Biochemist: The target is a bacterial DUF3791 domain-containing protein.

Target sequence: MTANPILLQKKYSRVIECFAKQQGLSLDAALDFFYHSQVYQLIRDGVSDMHCMSDAYLAEELKQEYEEKVPVNEVVKEKTK

Starting antibody Fv, numbered sequentially along each chain: VH: QVQLVQSGAEVKKPGSSVKVSCKASGGRSKRKLFSWVRQAPGQGLEWMGWILLENGNTNYAQKFQGRVIITADESSNTAYMELNSLKSEDTAVYYCAKLSYLPLPGGSLRLLWDFDIWGQGTMVTVSS VL: DIVLTQTPLSLPVSLGDQASISCRSSQSLLGSNGENQLHWYLQKPGQSPKLLIYKASNRASGVPDRFSGSGSGTDFTLKISRVEAEDLGVYFCSQTGYDLSMTFGAGTKLELK

Computed backbone of the complex, before any changes:
């Protein structure tokens, strides 16, 4: 079961912004991580109505995936080069 | 990179117990499922049980129910497997494996297979 | 009790050959969400098992595209399009239950002729 595409796109934007702010990441870095994440795939594919969860809930699960994948000493916050 | 490091090899007498540790270095998520799998010499893989790091919930294979105790310490990112009443048939390499998981609405867990990783194994030899 | 039956138990090959390994389950591994809970591991000599394929057909990160998985329900196949020396070892299929318990097949040894 999939949610309305327009509402999902807006949901993605809010989750990405929440995640980026929490982790101190550029929006580009947060966007890249989100669209390669398992959290995104579950929301996109309508698994267990994940698309109905709050933005903060989804950002927390994205944070957990990020923290497992990206070690602290390899965190790169890219702003402008 | 995430790495699982297990405690060293052990030689045990029948009737005794062994406790093997498995420390995850790297990876900061509390959403870890640690699984214990053993392999007798020249044999296949045998699942023993799992533990969730975050809350300590366990599930044991029926064969080992009553003999195995799996525990975890979230603060040290470490899981433990204790096997009691050892027999010569328990001689094996004991592996820990870790998967991340994502809790779903309704209480079930979705395993994140991109995060599957195995420790180096711990040889346990049970001999009289 | 789910039983996984692998065939063959030993598969002699020459480098560059195509190889095919079968795993048959005593019960369907197709979940209600349309995903098959069947996975493939390689254990090279002296090493821990390493995940190759999860949920029947998804390659794990870093696994070369010469590995492919297929099948659904009770019958599953792992194929290697061109065997390389680093592919030698024992291949295990595995299943996960709803309680996240695991079962392993007996293994298929891929070895040089």
């Amino acid at each position: 079961m999939t949610a309305n595409p327009i509402l999902l796109q807006k949901k993605y934007s809010r989750v990405i912004e929440c995640f980026a702010k929490q982790q101190g990441l550029s929006l580009d870095a947060a966007l890249d991580f989100f669209y390669h994440s398992q959290v995104y795939q579950l929301i996109r594919d309508g698994v267990s109505d994940m698309h109905c969860m709050s933005d903060a809930y989804l950002a927390e699960e994205l944070k957990q995936e990020y923290e497992e994948k990206v070690p602290v000493n390899e965190v790169v916050k890219e702003k402008t080069k | 990179q995430v790495q699982l490091v297990q405690s060293g090899a052990e030689v045990k007498k029948p009737g005794s117990s062994v406790k093997v540790s498995c420390k995850a270095s790297g990876g900061r998520s509390k959403r870890k499922l640690f699984s214990w799998v053993r392999q007798a010499p020249g044999q296949g893989l045998e699942w023993m049980g799992w533990i969730l790091l975050e809350n300590g919930n366990t599930n044991y294979a029926q064969k080992f129910q009553g003999r195995v105790i799996i525990t975890a310490d979230e603060s040290s990112n470490t899981a433990y497997m204790e096997l009691n009443s050892l027999k010569s048939e328990d001689t094996a390499v004991y592996y820990c494996a870790k998967l991340s998981y994502l809790p779903l609405p309704g209480g079930s867990l979705r395993l994140l297979w991109d995060f599957d990783i195995w420790g180096q194994g711990t040889m346990v030899t049970v001999s009289s | 009790d789910i039983v996984l039956t692998q065939t063959p138990l030993s598969l002699p090959v020459s480098l560059g050959d195509q190889a095919s390994i079968s795993c048959r389950s005593s019960q369907s591994l197709l979940g209600s969400n349309g995903e098959n809970q069947l996975h493939w591991y390689l254990q090279k000599p002296g090493q821990s098992p390493k995940l190759l394929i999860y949920k029947a057909s998804n390659r794990a990160s870093g696994v070369p595209d010469r590995f492919s998985g297929s099948g659904s329900g009770t019958d599953f196949t792992l194929k290697i399009s061109r065997v390389e020396a680093e592919d030698l070892g024992v291949y295990f299929c595995s299943q996960t239950g709803y309680d996240l318990s695991m079962t392993f097949g007996a293994g298929t040894k891929l070895e040089l002729k």

Structural biologist: All the structures and binding outcomes here are computed, not measured.

Biochemist: What's the verdict on VH Phe115Lys?

Structural biologist: Neutral, with predicted binding about the same. In CDR-H3, the phenylalanine packs against the target's Glu65, Glu68 and Lys69. Lysine makes no lasting contact, but VH Asp114 gains a salt bridge to target Lys69, which may offset the loss. The starting design remains our template.

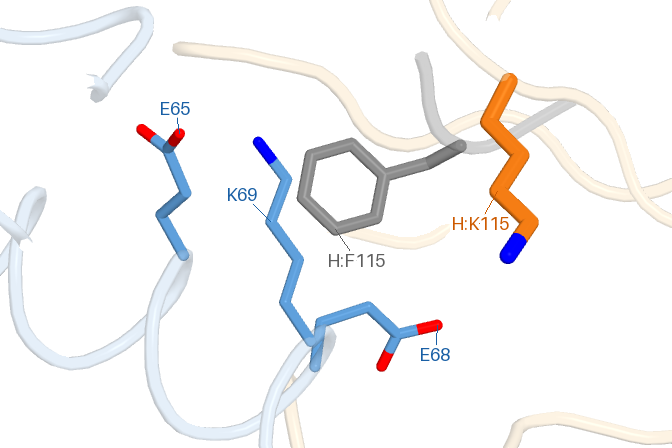
VH Phe115Lys near target Glu65, Glu68 and Lys69, with the old side chain gray, the new one orange and target residues blue. In every panel, a dashed line is a polar contact in that particular model; the text counts only contacts that most of the models share.

Biochemist: How would you describe the impact of VH Arg31Tyr?

Structural biologist: Negative, the prediction says. This CDR-H1 arginine forms a salt bridge with target Glu61 and lies against Gln64. The mutant can't be placed reliably on the target, perhaps because neutral tyrosine cannot replace that charge pairing.

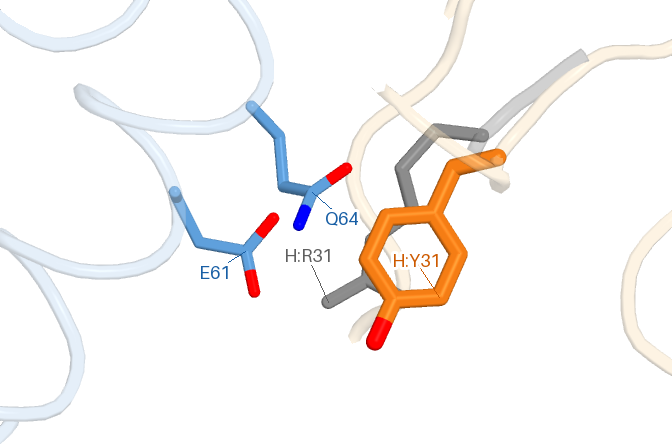
VH Arg31Tyr, overlaid on the template's pose, with target Glu61 and Gln64.

Biochemist: If we introduce VH Lys30Ser, should we expect improvement?

Structural biologist: No, expect a decline. VH Lys30 packs against target Gln64 and hydrogen-bonds to it through the backbone. Serine could keep a backbone bond, so the missing length or positive charge may matter, but the mutant's pose is too uncertain to tell.

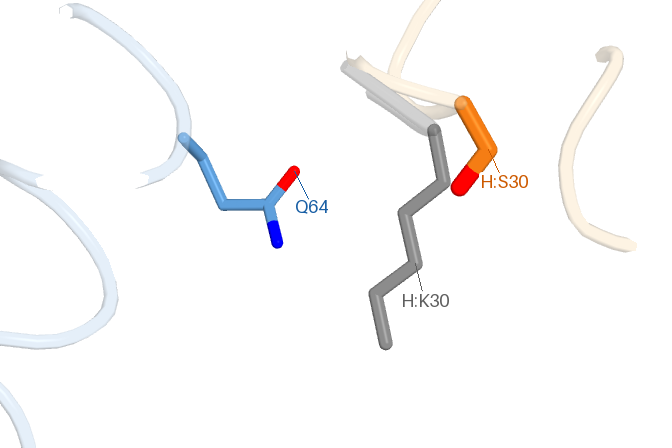
VH Lys30Ser beside target Gln64.

Biochemist: Does VH Ser29Pro leave binding unchanged?

Structural biologist: No, predicted binding goes down, and no dependable pose emerges. The serine nestles against target Gln64 and Glu68, hydrogen-bonding to the first and, through its backbone, to the second. Proline has neither a hydroxyl nor a backbone NH, and could also distort CDR-H1.

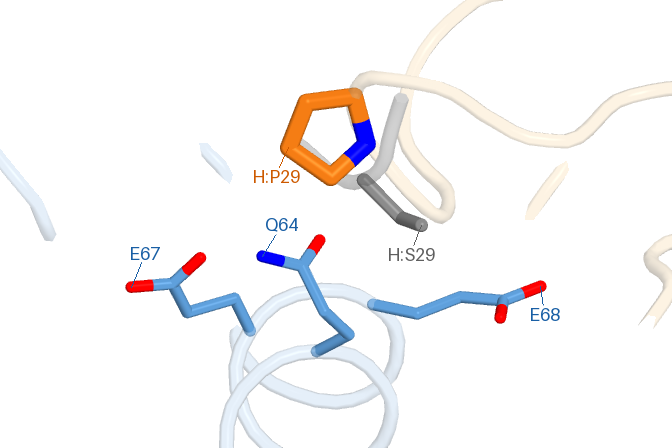
VH Ser29Pro with target Gln64, Glu67 and Glu68.

Biochemist: Is the VH Leu104Ile mutant predicted to strengthen or weaken binding?

Structural biologist: To weaken it. This CDR-H3 leucine rests on Ser48 and Met50 in a target loop. Isoleucine is similarly hydrophobic but branches closer to the backbone. With the mutant's placement unresolved, I can only infer that shape matters here.

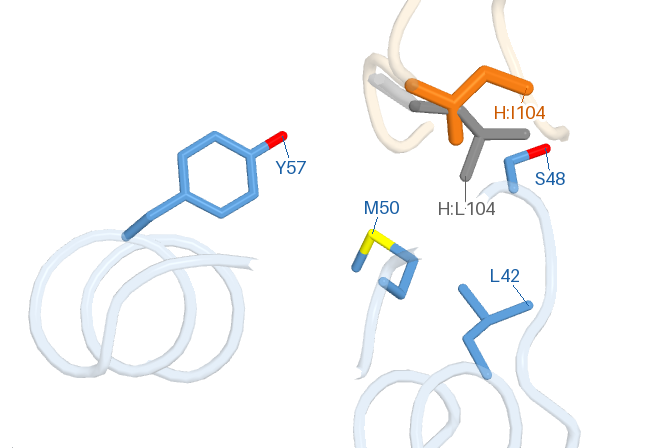
VH Leu104Ile with target Leu42, Ser48, Met50 and Tyr57.

Biochemist: What's the verdict on VH Ser29Arg?

Structural biologist: Unfavourable, with weaker predicted binding and no trustworthy pose. A positive charge looks attractive beside the target's glutamates, but arginine may be too long for serine's close fit against Gln64 and Glu68. Together with proline, that suggests a need for something small and polar.

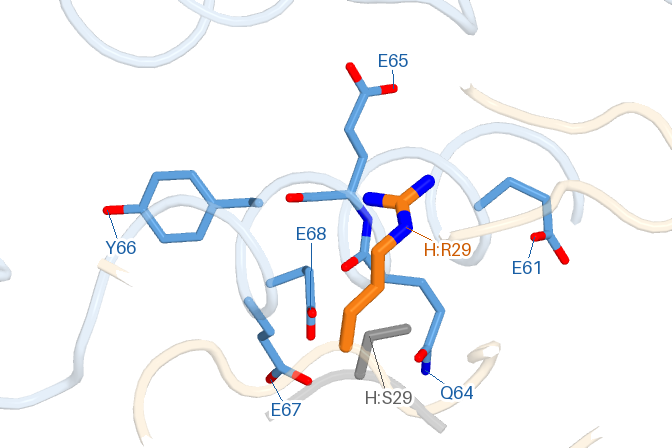
VH Ser29Arg, overlaid on the template's pose, near target Gln64, Glu67 and Glu68.

Biochemist: How would you describe the impact of VH Arg28Ile?

Structural biologist: Most likely negative. This CDR-H1 arginine meets target Glu67 through a salt bridge and a backbone-to-backbone hydrogen bond, packs on Glu67 and Val72, and hydrogen-bonds to the backbone of Val70. The mutant's binding mode is unclear. Isoleucine could offer packing, but lacks arginine's reach and polar tip.

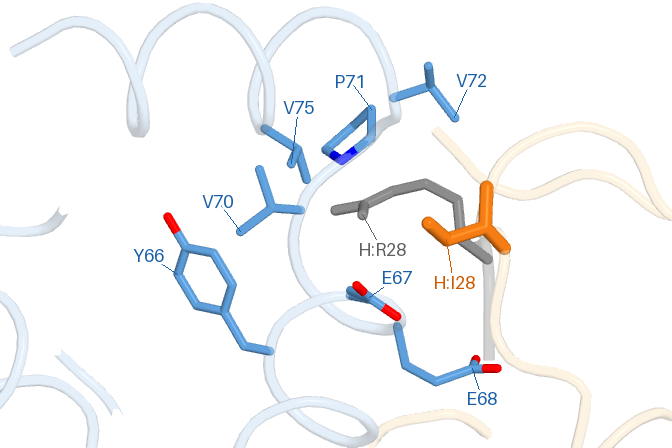
VH Arg28Ile near target Glu67, Val70 and Val72.

Biochemist: Should we expect VH Leu102Tyr to improve the binder?

Structural biologist: No, the prediction is a decline. In CDR-H3, this leucine sits against the target's hydrophobic Val39 and Leu42, and also touches Glu61. Tyrosine yields no convincing pose, possibly because its rigid ring fits that spot poorly.

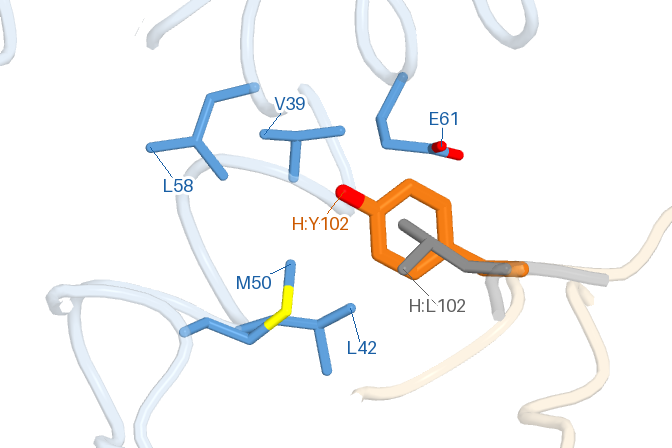
VH Leu102Tyr near target Val39, Leu42 and Glu61.

Biochemist: Does VH Leu104Arg leave binding unchanged?

Structural biologist: No, computed binding falls, and the pose becomes uncertain. The swap replaces leucine's nonpolar contact with target Ser48 and Met50 with a long, charged side chain. Since isoleucine also loses, this site probably wants both leucine's hydrophobicity and its shape.

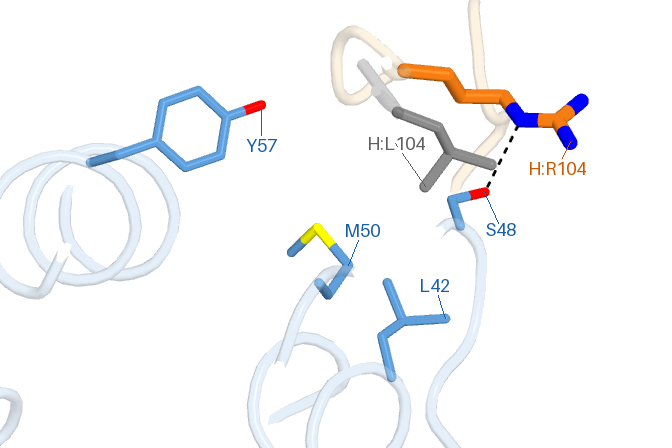
VH Leu104Arg with target Leu42, Ser48, Met50 and Tyr57.

Biochemist: Would VH Leu102Thr strengthen or weaken binding?

Structural biologist: It's predicted to weaken it, again without a reliable pose. Threonine is shorter and more polar than leucine, so it may not cover target Val39 and Leu42. Neither the larger nor the smaller replacement suits this position.

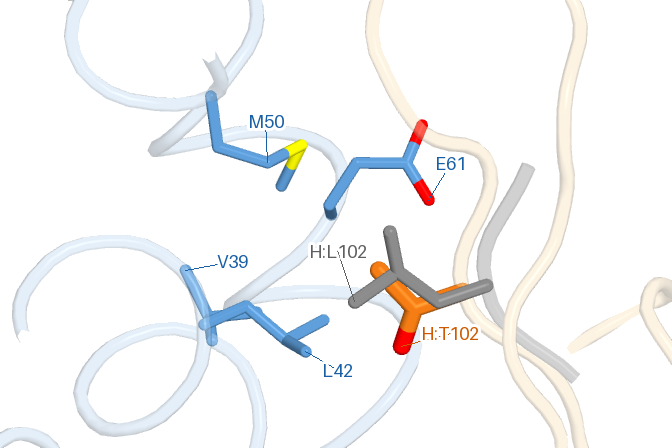
VH Leu102Thr, overlaid on the template's pose, with target Val39, Leu42, Met50 and Glu61.

Biochemist: What's the verdict on VH Pro103Lys?

Structural biologist: Very favourable, with a large predicted gain. The CDR-H3 proline packs against target Glu61 and makes a backbone hydrogen bond to Tyr57. Lysine keeps that bond and adds another from its backbone to Glu61, plausibly using the NH that proline lacks. No salt bridge appears, so I wouldn't assume charge is the reason. The gain comes despite VH Lys30 losing target Gln64 and VH Leu102 losing target Leu42. This mutant becomes the template.

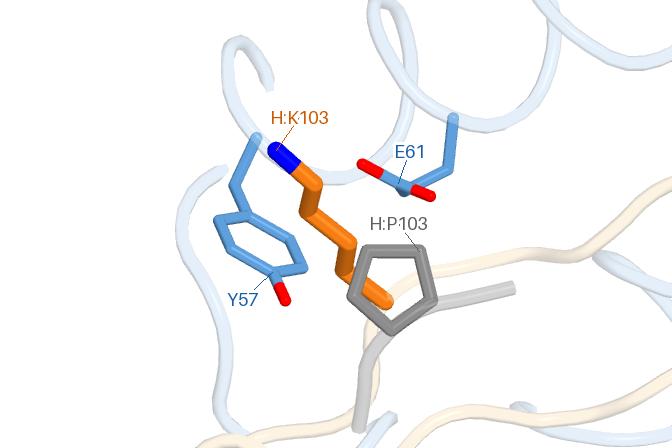
VH Pro103Lys with target Tyr57 and Glu61.

Biochemist: How would you describe the impact of VH Ser29Tyr on that template?

Structural biologist: Strongly negative in the prediction. Serine still hydrogen-bonds to target Gln64 and Glu68, whereas the mutant has no well-defined pose. Tyrosine retains a hydroxyl, but at the end of a bulky ring, which again suggests that only a small polar residue fits.

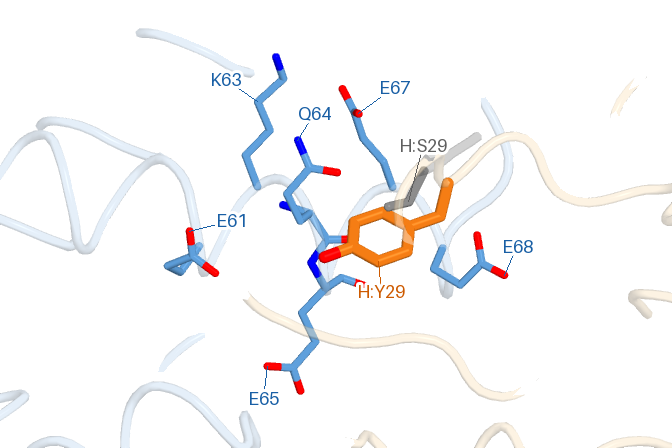
VH Ser29Tyr, overlaid on the template's pose, near target Gln64, Glu67 and Glu68.

Biochemist: If we introduce VH Leu102Phe, should we expect improvement?

Structural biologist: No, expect a steep decline. Leucine now touches target Val39 and Glu61, and phenylalanine extends that to Gln38, Leu42 and Glu65. VH Asp114 also gains a hydrogen bond to target Gln38, while VH Pro105 loses target Ser48. Those contacts don't readily explain so large a drop. Given tyrosine and threonine, a medium aliphatic side chain may simply fit best.

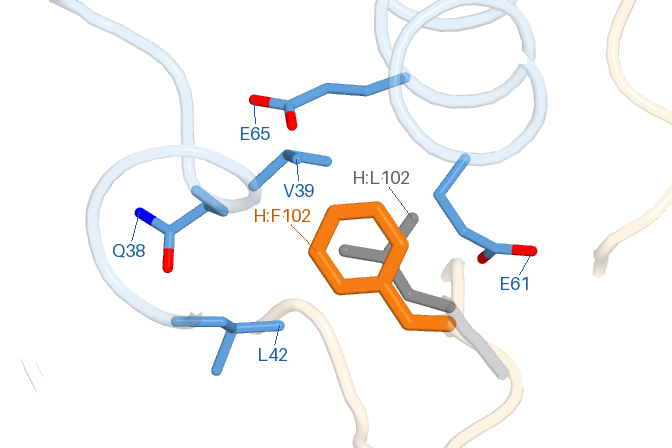
VH Leu102Phe with target Gln38, Val39, Leu42, Glu61 and Glu65.

Biochemist: Does VL Tyr98Pro leave binding unchanged?

Structural biologist: No, predicted binding goes up, and this becomes the template. Neither residue at this CDR-L3 position makes steady contact with the target, so contacts don't explain it. Proline might stiffen the loop, but that is conjecture.

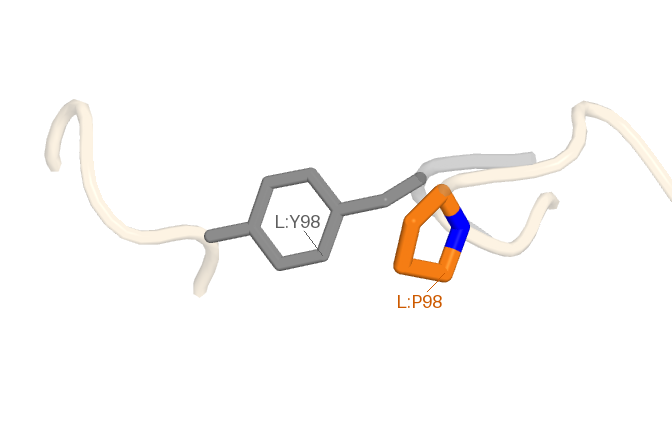
VL Tyr98Pro, with no target residue close enough to be drawn.

Biochemist: Is VH Pro105Met predicted to strengthen or weaken binding?

Structural biologist: To weaken it greatly. The proline packs against target Ser48, Met50 and Met53, and the mutant can't be positioned with confidence. Methionine is nonpolar too, but long and flexible, so proline's compact ring may both fit this patch and hold CDR-H3 in shape.

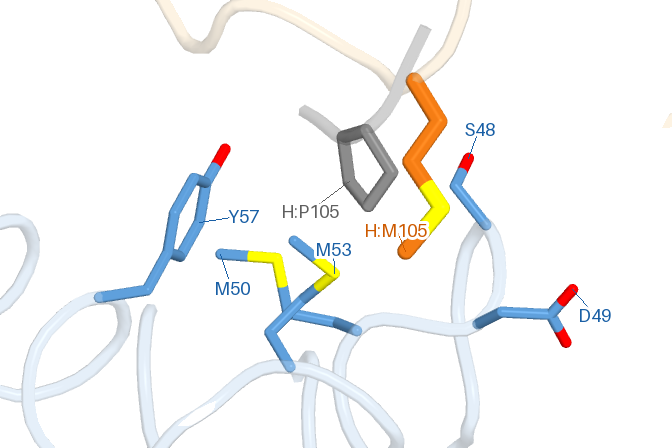
VH Pro105Met, overlaid on the template's pose, near target Ser48, Met50 and Met53.

Biochemist: What's the verdict on VH Phe115Lys in the current template?

Structural biologist: Favourable: predicted binding improves, and the swap is kept. As before, the packing on target Glu65, Glu68 and Lys69 disappears, lysine finds no stable partner, and VH Asp114 pairs with target Lys69. This time VH Ser29 also gains packing on target Glu67, and VH Ser100 on Glu68. However, VH Arg28 loses its salt bridge and backbone bond to Glu67, and VH Ser29 its hydrogen bond to Gln64. The benefit seems indirect and dependent on the earlier swaps, though I can't say which.

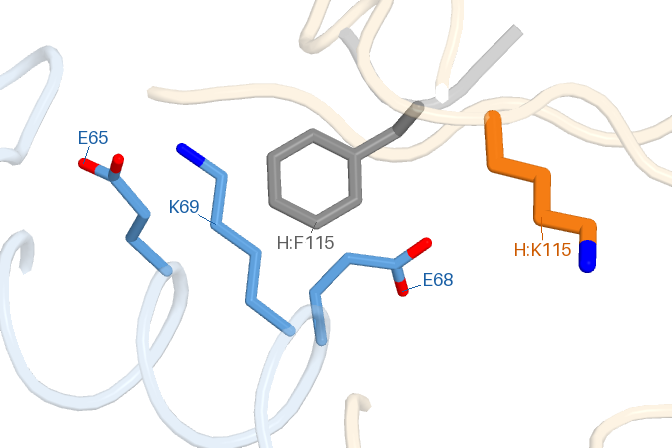
VH Phe115Lys with target Glu65, Glu68 and Lys69.

Biochemist: Which design comes out best overall?

Structural biologist: The one combining VH Pro103Lys, VL Tyr98Pro and VH Phe115Lys. It is predicted to bind far better than the start, with a confidently modelled interface.

Final sequence: VH: QVQLVQSGAEVKKPGSSVKVSCKASGGRSKRKLFSWVRQAPGQGLEWMGWILLENGNTNYAQKFQGRVIITADESSNTAYMELNSLKSEDTAVYYCAKLSYLKLPGGSLRLLWDKDIWGQGTMVTVSS VL: DIVLTQTPLSLPVSLGDQASISCRSSQSLLGSNGENQLHWYLQKPGQSPKLLIYKASNRASGVPDRFSGSGSGTDFTLKISRVEAEDLGVYFCSQTGPDLSMTFGAGTKLELK

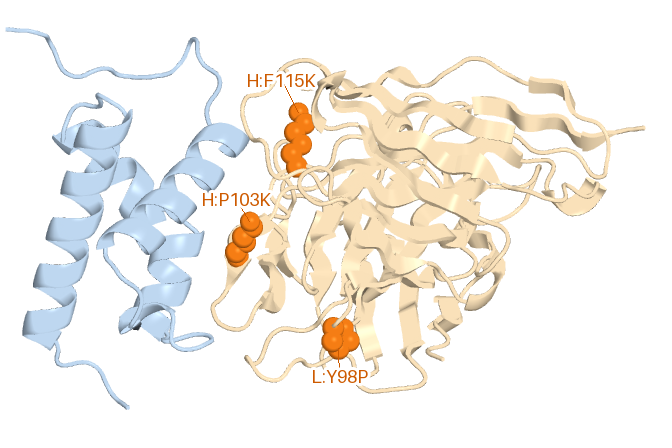
The final complex, with the target pale blue, the binder pale orange and side chains that differ from the start as orange spheres.

Biochemist: So what does this target want from a binder?

Structural biologist: The predictions favour an interface carried by CDR-H1 and CDR-H3. Along the target's acidic helix, they favour charge pairing: VH Arg31 with Glu61, VH Lys98 with Glu68, and VH Asp114 with the basic Lys69. VH Arg28 reaches target Glu67, Val70 and Val72, while VH Ser29 is best left small and polar.

In CDR-H3, they favour closely fitted nonpolar residues: VH Leu102 against target Val39, and VH Leu104 and Pro105 against the patch around Met50. Between them, VH Lys103 offers its backbone to target Tyr57 and Glu61. VH Arg110 and Leu112 add contacts around target Gln38, though neither is tested here. VL Pro98 and VH Lys115 appear to help indirectly.

The predictions argue against removing CDR-H1's positive side chains, putting bulk or proline at VH 29, placing aromatics or threonine at VH 102, and reshaping VH 104 or 105, even with another hydrophobic residue.